An arginine in a loop, directly after two glycines, was the most distinctive residue of this site on chorismate lyase from Neisseriales. Around it lay helical segments, further loops and a short strand. The binder was a nanobody (VHH), with residues numbered sequentially along each chain and not by an antibody scheme. All structures and outcomes came from computational prediction, not measurement, and real binding may differ.

Target sequence: MIAHTPWHPSPPRLPPALLACLTERGSLTEHLIATGHPFGVTVVMQGMAEVAADEAQWLGLPPGSPAYVRHVLLTLSDTPVVAARSVTPPDATFWREVLERGGRSLGFTLFGELDDLERSPLAYCRAGDDHPLVRLARDAAGLHTPLQHLPARRSRFLRDGAPLIVAEAFLPTLERFLLS

Starting design: QVQLVESGGGSVQAGGSLRLSCVASGDISRIFSYGWFRQAPGKEREGVAALIVPFKAPYYADSVKGRFTVSLDNAKNTVYLQMNSLKPEDTALYYCAASDDADHFSTAEKYFAYWGQGTQVTVSA

Folding the sequences together gives this model.
Amino acid sequence: MIAHTPWHPSPPRLPPALLACLTERGSLTEHLIATGHPFGVTVVMQGMAEVAADEAQWLGLPPGSPAYVRHVLLTLSDTPVVAARSVTPPDATFWREVLERGGRSLGFTLFGELDDLERSPLAYCRAGDDHPLVRLARDAAGLHTPLQHLPARRSRFLRDGAPLIVAEAFLPTLERFLLS
Amino acid sequence: QVQLVESGGGSVQAGGSLRLSCVASGDISRIFSYGWFRQAPGKEREGVAALIVPFKAPYYADSVKGRFTVSLDNAKNTVYLQMNSLKPEDTALYYCAASDDADHFSTAEKYFAYWGQGTQVTVSA
Repeated sequence: MIAHTPWHPSPPRLPPALLACLTERGSLTEHLIATGHPFGVTVVMQGMAEVAADEAQWLGLPPGSPAYVRHVLLTLSDTPVVAARSVTPPDATFWREVLERGGRSLGFTLFGELDDLERSPLAYCRAGDDHPLVRLARDAAGLHTPLQHLPARRSRFLRDGAPLIVAEAFLPTLERFLLS
Repeated sequence: QVQLVESGGGSVQAGGSLRLSCVASGDISRIFSYGWFRQAPGKEREGVAALIVPFKAPYYADSVKGRFTVSLDNAKNTVYLQMNSLKPEDTALYYCAASDDADHFSTAEKYFAYWGQGTQVTVSA
């Protein structure tokens, strides 16, 4: 079964605070820290996994290929608010070393520590139930009911031609932290 | 480990200015954030300002926003707190603090592992 993930250049309809957060062109990590709530990162998984159908071309990989994947939850006051997925080709040594730093926020690395990065424009969707990002979000939020399509964004970073995809899905818990 | 030494405290009249300095030494390559805290007599210590090193992004308590500026001189490993338009309620013992925790950030003191001894600031009416 092949899933279509309709990533669009325009964001979905959202309340203003969520829209501002989803369309943040700088660091999402910095945006979350600006709420004043304690920020944290929880690593859920990292290692080799199958590339998602909507990722293969962007990474220069055949469909179904192994890729190096990192799944994390971003938390505010120990509550998961964002599910994040990072994916890079197995031979992207630089990106694998960055991802293998454990629980460190990529936001500090991508927007503070590294130079000479190219980043694609942000693309958006309401991610479907069969996408790894949505399954990560559902498990973290404890959702046992049928799928709710979650606001999501992604971009691709390049360094010396080596790609890294970073995608984030917003959990239902996020909005109240943005309004407080 | 990391050592932090504050200086620049003193007495000033309301409306005046002071600049605090905090020199960091030791294993400072691990520091991800600095904070300034203050404790007035009989009160709990509170966060005043913070700076996330990779972003060079400052954060301020509402009570000092627009009056205080935090900055970092990487060449000197020195964090500054410029305090302008001082008020008597700014009277406190001011502490420099640092965190090596890249996984968490907060202005709450429990997230800061390294502390200076403090420098007294007194603002008279």

The starting design could not be placed on the target with confidence. Each mutant was built on the running best and compared with it, and all swaps were in the binder.

Upon the swaps F55Y in CDR2 and F105V and E109P in CDR3, the complex was predicted to form less readily. Neither parent nor mutant had a reliable pose, so no contact could explain the decline. The starting design was retained.

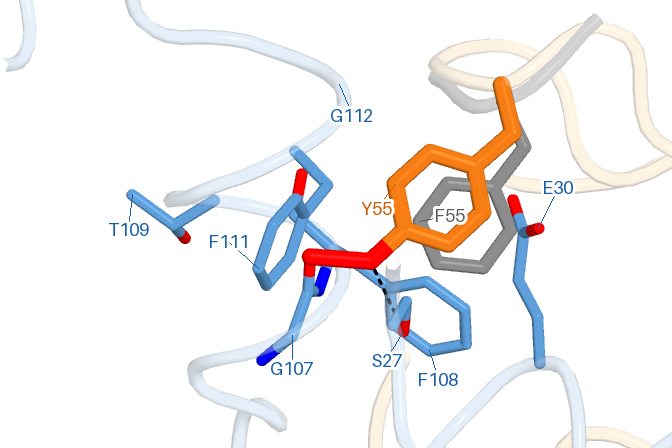
F55Y near target S27, E30 and F108, with the old side chain gray, the new one orange and target residues blue. Only one of the repeated predictions is pictured each time, with dashes for its possible hydrogen bonds; the text counts only contacts that most of the models share.

Introduced together, I52F in CDR2 and A102G in CDR3 were a predicted improvement for binding. A defined pose emerged, with binder F52 against the target's helical I33 and binder G102 grazing target G103 and S105. The larger ring may have supplied hydrophobic contact, and the glycine room to approach the loop, but their contributions were not separated. This mutant became the running best.

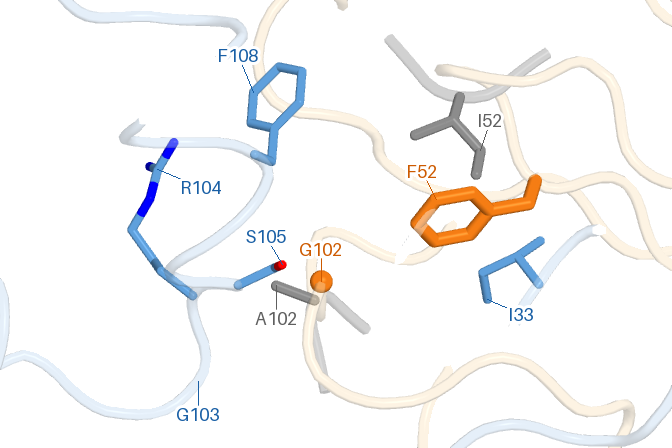
A102G and I52F with target I33, G103, R104 and S105.

In modelled binding, the mutant carrying F32D in CDR1 with D103L and F105Y in CDR3 was severely impaired. In the parent, binder F32 had rested on target F108, while binder F105 had met target I33 and hydrogen bonded, backbone to backbone, with target F39. Binder D103 had paired its backbone with target V41 and hydrogen bonded to the main chain of target G103 and S105. The pose was lost, plausibly because a charge replaced an aromatic contact and leucine offered no polar side chain.

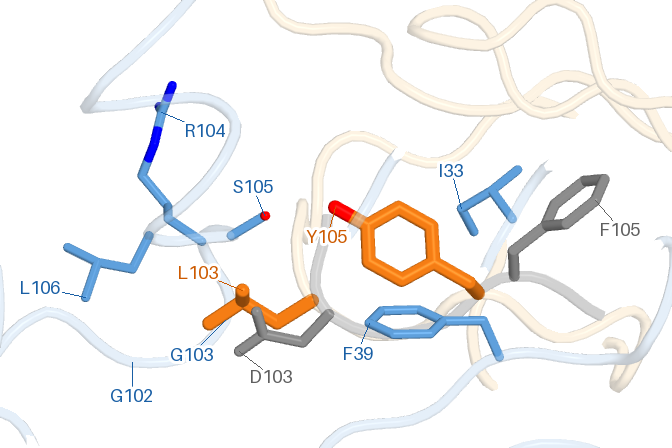
D103L and F105Y, laid onto the earlier pose, with target I33, F39, G103 and S105.

Relative to the running best, F52G, D103N and F105V made the nanobody a far poorer predicted binder. No dependable pose remained. Glycine removed the ring that had covered target I33, and asparagine kept the shape of aspartate without its charge. Either loss could have mattered, as could the smaller side chain at binder position 105.

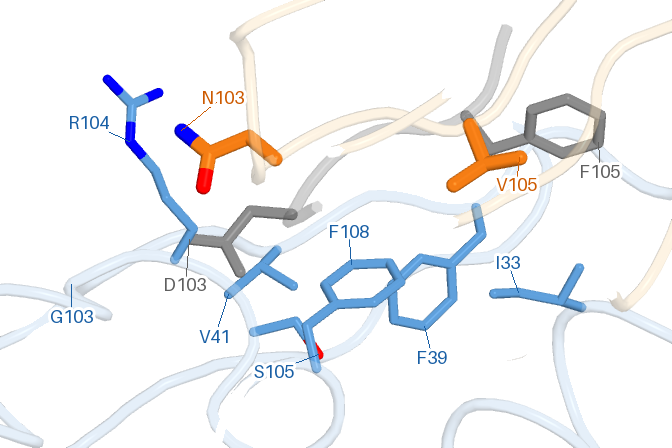
D103N and F105V with target I33, F39, V41 and R104.

With F55Y and the CDR3 swap S106G, the complex was expected to form far more readily. Binder F55 had lain against target S27, T29, E30 and I33. Tyrosine kept the three helix contacts and added a hydrogen bond to S27, an apparently good match for this partly polar surface. Binder G106 only brushed target P38, where serine had made fuller contact. Both swaps were carried forward, although neither could be credited alone.

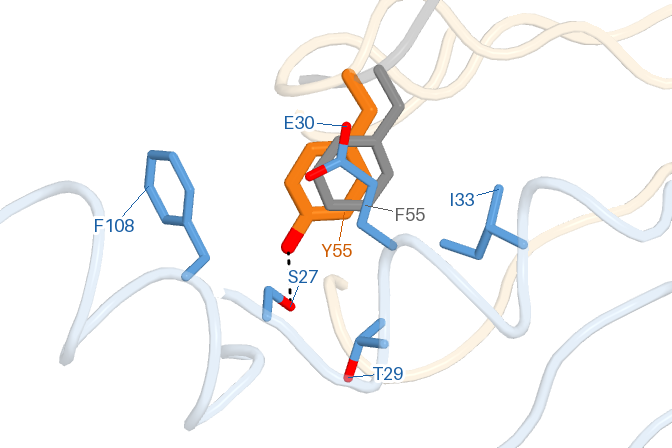
F55Y with target S27, T29, E30 and I33.

The pairing of A57V in CDR2 with F105V was a roughly neutral change for predicted binding. Binder V57 reached target I33 more fully than alanine had. Binder V105 gave up I33 and leaned on target F39 instead, keeping the backbone hydrogen bond, while binder Y55 lost contact with target T29. Gains and losses may have cancelled, and the running best was unchanged.

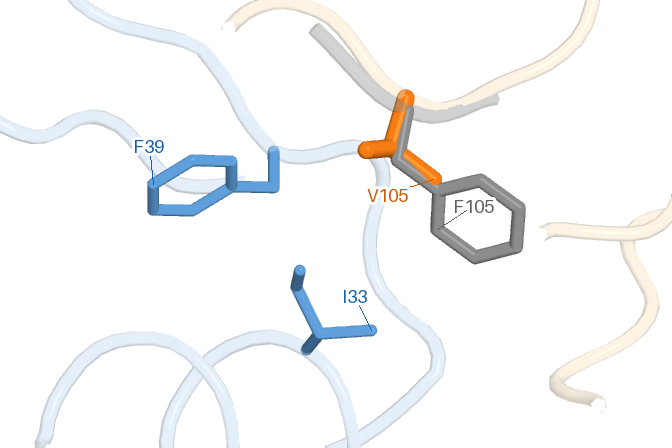
F105V with target I33 and F39.

The F32M, Y59N and D101Q mutant, altered in all three CDRs, was greatly impaired in computed binding. Binder F32 had contacted target R104 and F108, and binder Y59 had covered target G36, H37 and P38, whereas binder D101 had only skimmed target G103. The mutant could not be placed reliably, perhaps because it lacked two broad, rigid rings.

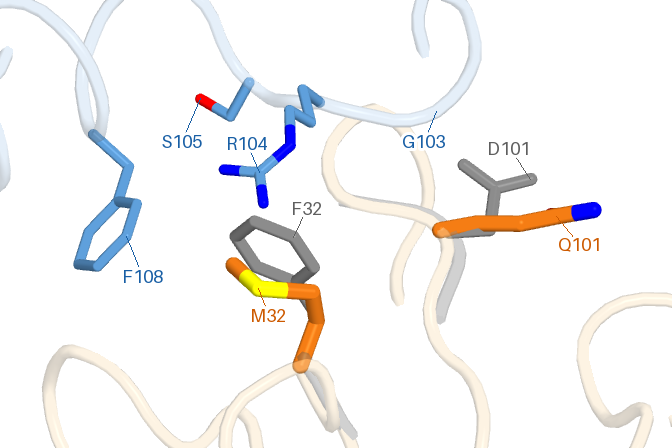
F32M and D101Q, laid onto the earlier pose, with target G103, R104 and F108.

Compared with the running best, R30I in CDR1 with Y59R gave a much poorer predicted binder. The pose again became uncertain. Binder R30 had made no persistent contact, so suspicion fell mainly on position 59, where a flexible, charged chain replaced the ring lying along the target's G36 to P38 loop.

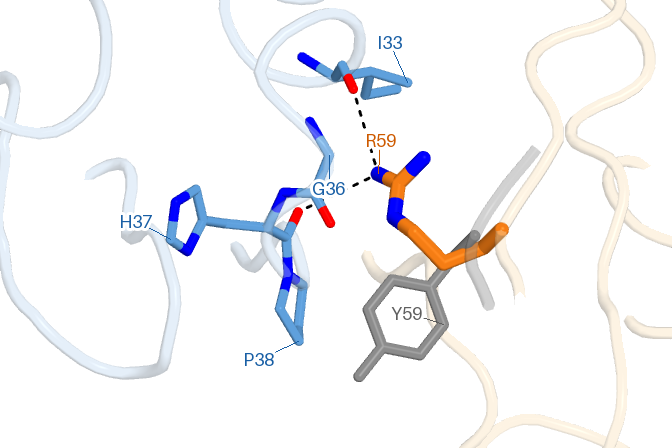
Y59R with target I33, G36, H37 and P38.

After G102A, D103F and F105V, the modelled complex formed far less readily. Binder G102 had shared a backbone hydrogen bond with target G103, and binder D103 had combined its pairing to target V41 with a salt bridge to target R70. Phenylalanine could not form that bridge and may have been too bulky for the space. No convincing pose was found.

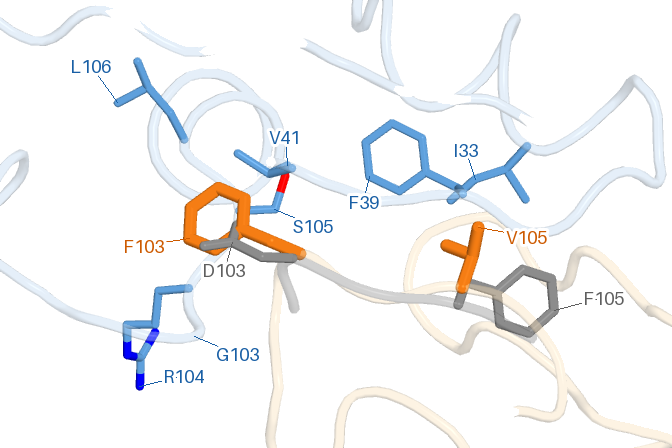
D103F and F105V, laid onto the earlier pose, with target F39, V41, G103 and R104.

Introduced into the running best, Y34V in CDR1 with F105V and E109P was an improvement for predicted binding. Binder V105 again traded target I33 for F39 while holding the backbone bond, and binder Y55 again left target T29. Binder positions 34 and 109 made no lasting target contact before or after, so the contacts did not explain the gain, though proline may have stiffened CDR3. All three swaps were carried forward.

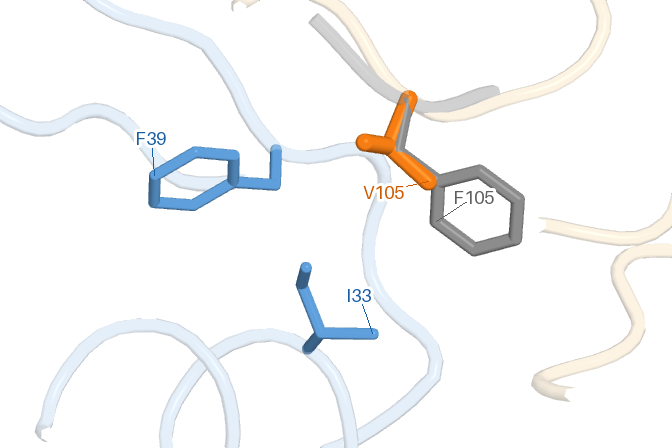
F105V beside target F39 and I33.

For binding, the Y55F, H104R and V105F mutant was predicted to be impaired. Binder F55 still touched target S27 but could not hydrogen bond to it, and it exchanged target F108 for T29. Binder position 104 stayed at the fringe of the target's F39 to V41 strand, binder F105 returned to target I33, and binder Y59 lost its packing against target H37. The missing hydroxyl was one plausible cause.

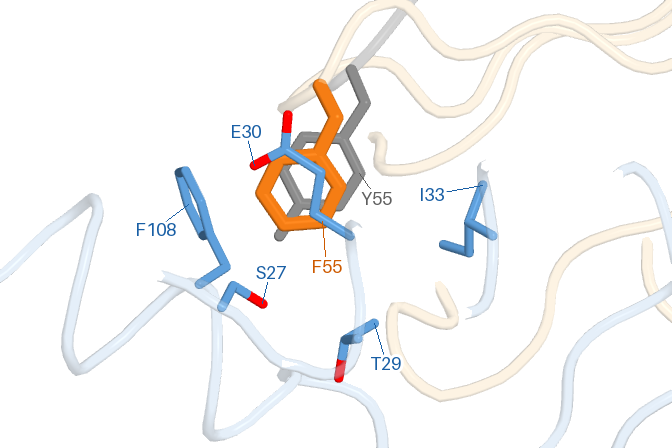
Y55F with target S27, T29, E30, I33 and F108.

Relative to the running best, D103Y and V105M made a far weaker binder in the prediction. The parent residues had hydrogen bonded through their backbones to target V41 and F39, respectively, and the mutant had no trustworthy pose. As with the other replacements of binder D103, the small acidic group facing the target loop was gone, though position 105 had changed alongside it each time.

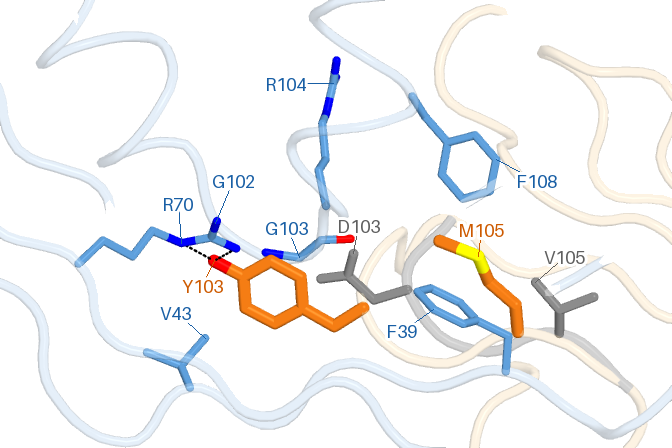
D103Y and V105M with target F39, R70, G103 and R104.

Upon Y59W and G102D, the complex was predicted to form much less readily. Binder Y59 had hydrogen bonded to the backbone of target I33 and H37. Tryptophan bonded to G36 and H37 and spread over more of that loop, while binder D102 formed a salt bridge with target R104. However, the pose shifted, breaking the bonds from binder Y55 to target S27 and from binder D103 to target V41. The new contacts apparently did not repay those losses.

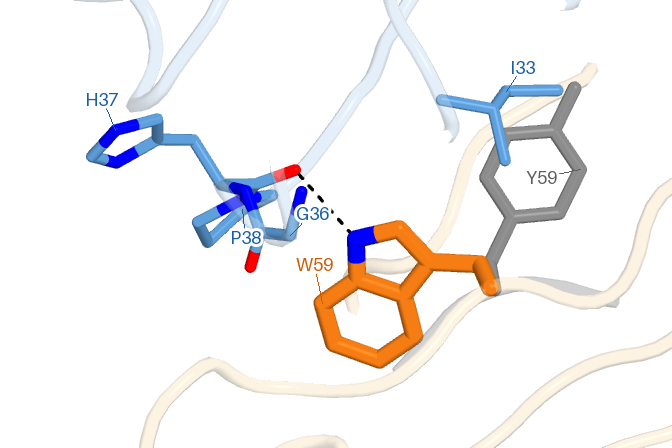
Y59W with target I33, G36, H37 and P38, with the old binder laid onto the new pose.

Together, Y55R and Y59H were a large setback for expected binding. Binder R55 formed a salt bridge with target E30 but gave up the bond to S27 and the contacts with I33 and F108. Binder H59 kept the hydrogen bond to the backbone of target H37 but not that to I33. An exposed ion pair seemed a poor substitute for aromatic packing.

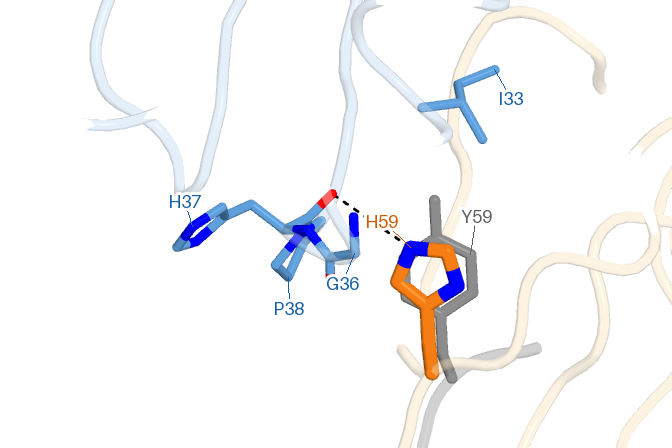
Y59H with target I33, G36, H37 and P38.

Predicted binding of the Y55F and G102L mutant was strongly impaired. Binder F55 kept the ring's contacts with target E30, I33 and F108 but lost the bond to S27. Binder L102 pressed against target R104 and F108, the backbone bond to target G103 disappeared, and binder F32 lost R104. The leucine may have held CDR3 away from the target loop.

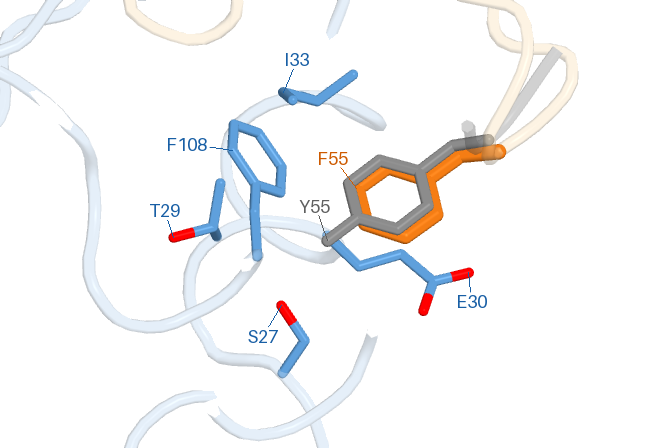
Y55F against target S27, E30, I33 and F108.

Against the running best, Y55F, G102A and the CDR3 swap T107I produced a poorer predicted binder. The hydrogen bonds to target S27 and G103 were again absent, and binder F32 again lost target R104. Binder A102 only grazed R104, and position 107 had no stable contact in either form. The milder decline than with leucine was consistent with a smaller obstruction at position 102.

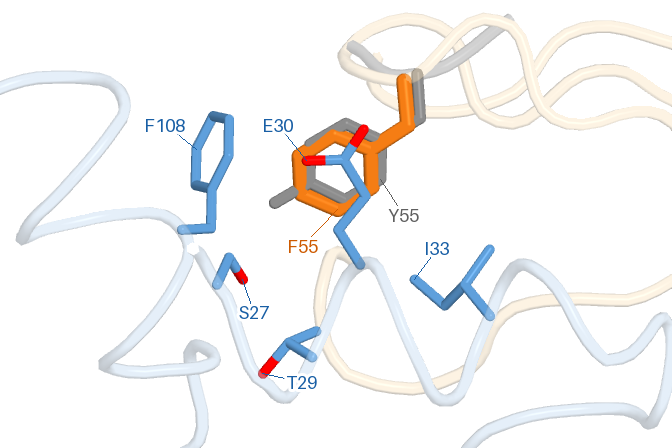
Y55F among target S27, T29, E30, I33 and F108.

With F32M, Y55D and Y59P, the computed complex formed far less readily. Three aromatic residues that had spanned the target's helices and loops were removed at once, and no pose could be assigned with confidence. Binder D55 might also have been repelled by target E30.

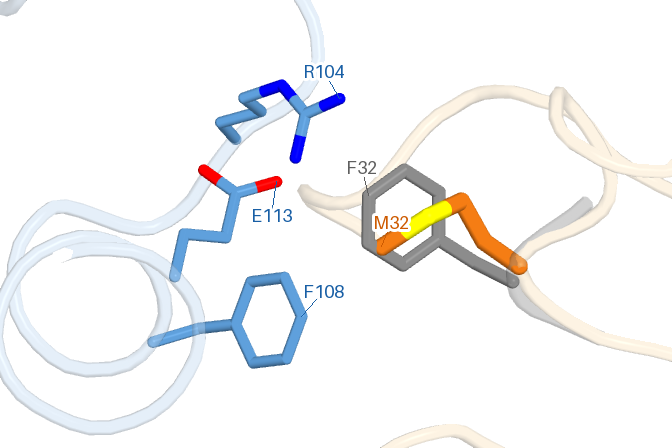
F32M, laid onto the earlier pose, with target R104, F108 and E113.

Introduced together, Y55R and G102S were a major predicted setback for binding. Binder R55 made only glancing contact with target E30, I33 and A34. Binder S102 kept the backbone bond to target G103, added bonds to the main chain of G103 and S105, and touched target F108, but binder R30 came close to the like-charged target R104. Loss of the tyrosine was the likelier cause, although serine was not tested alone.

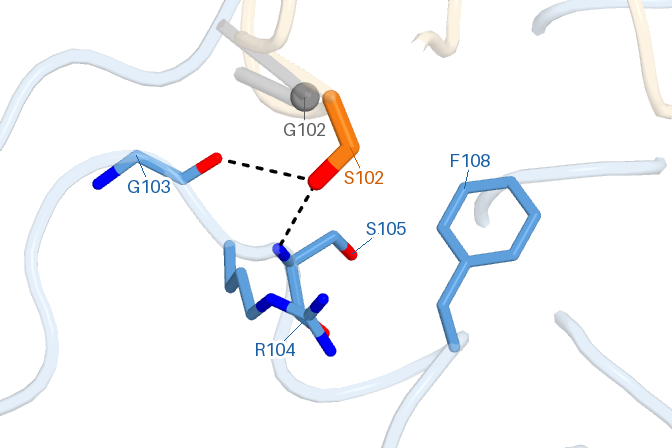
G102S with target G103, R104, S105 and F108.

The best design overall was the tenth mutant, which differed from the start by Y34V, I52F, F55Y, A102G, F105V, S106G and E109P. It was predicted to bind far better than the starting design, with moderate confidence in its interface.

Final design: QVQLVESGGGSVQAGGSLRLSCVASGDISRIFSVGWFRQAPGKEREGVAALFVPYKAPYYADSVKGRFTVSLDNAKNTVYLQMNSLKPEDTALYYCAASDDGDHVGTAPKYFAYWGQGTQVTVSA

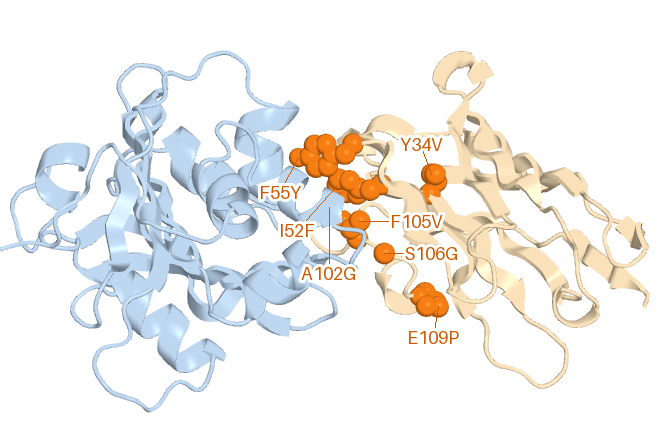
The whole final complex, with the target pale blue, the binder pale orange and side chains differing from the start as orange spheres.

Because swaps were always made in groups, the preferences at single positions remained inferences. The predictions favored aromatic side chains around the target's helices: binder F52 on target I33, binder F32 on target R104 and F108, and binder Y55 across target E30, I33 and F108 with its hydroxyl bonded to S27. Binder P54 also rested on F108. At binder position 59 they favored tyrosine, lying along target G36 and H37 and bonding to the target backbone.

In CDR3, the predictions favored a close main-chain fit, with glycine at 102 bonded to target G103, aspartate at 103 linking target V41 to the G103 to S105 loop, and valine at 105 paired with target F39, although phenylalanine also held that backbone bond. They disfavored designs that replaced D103, added a side chain at 102, removed the hydroxyl at 55 or exchanged the interface rings for charged or flexible residues, even when a new salt bridge resulted.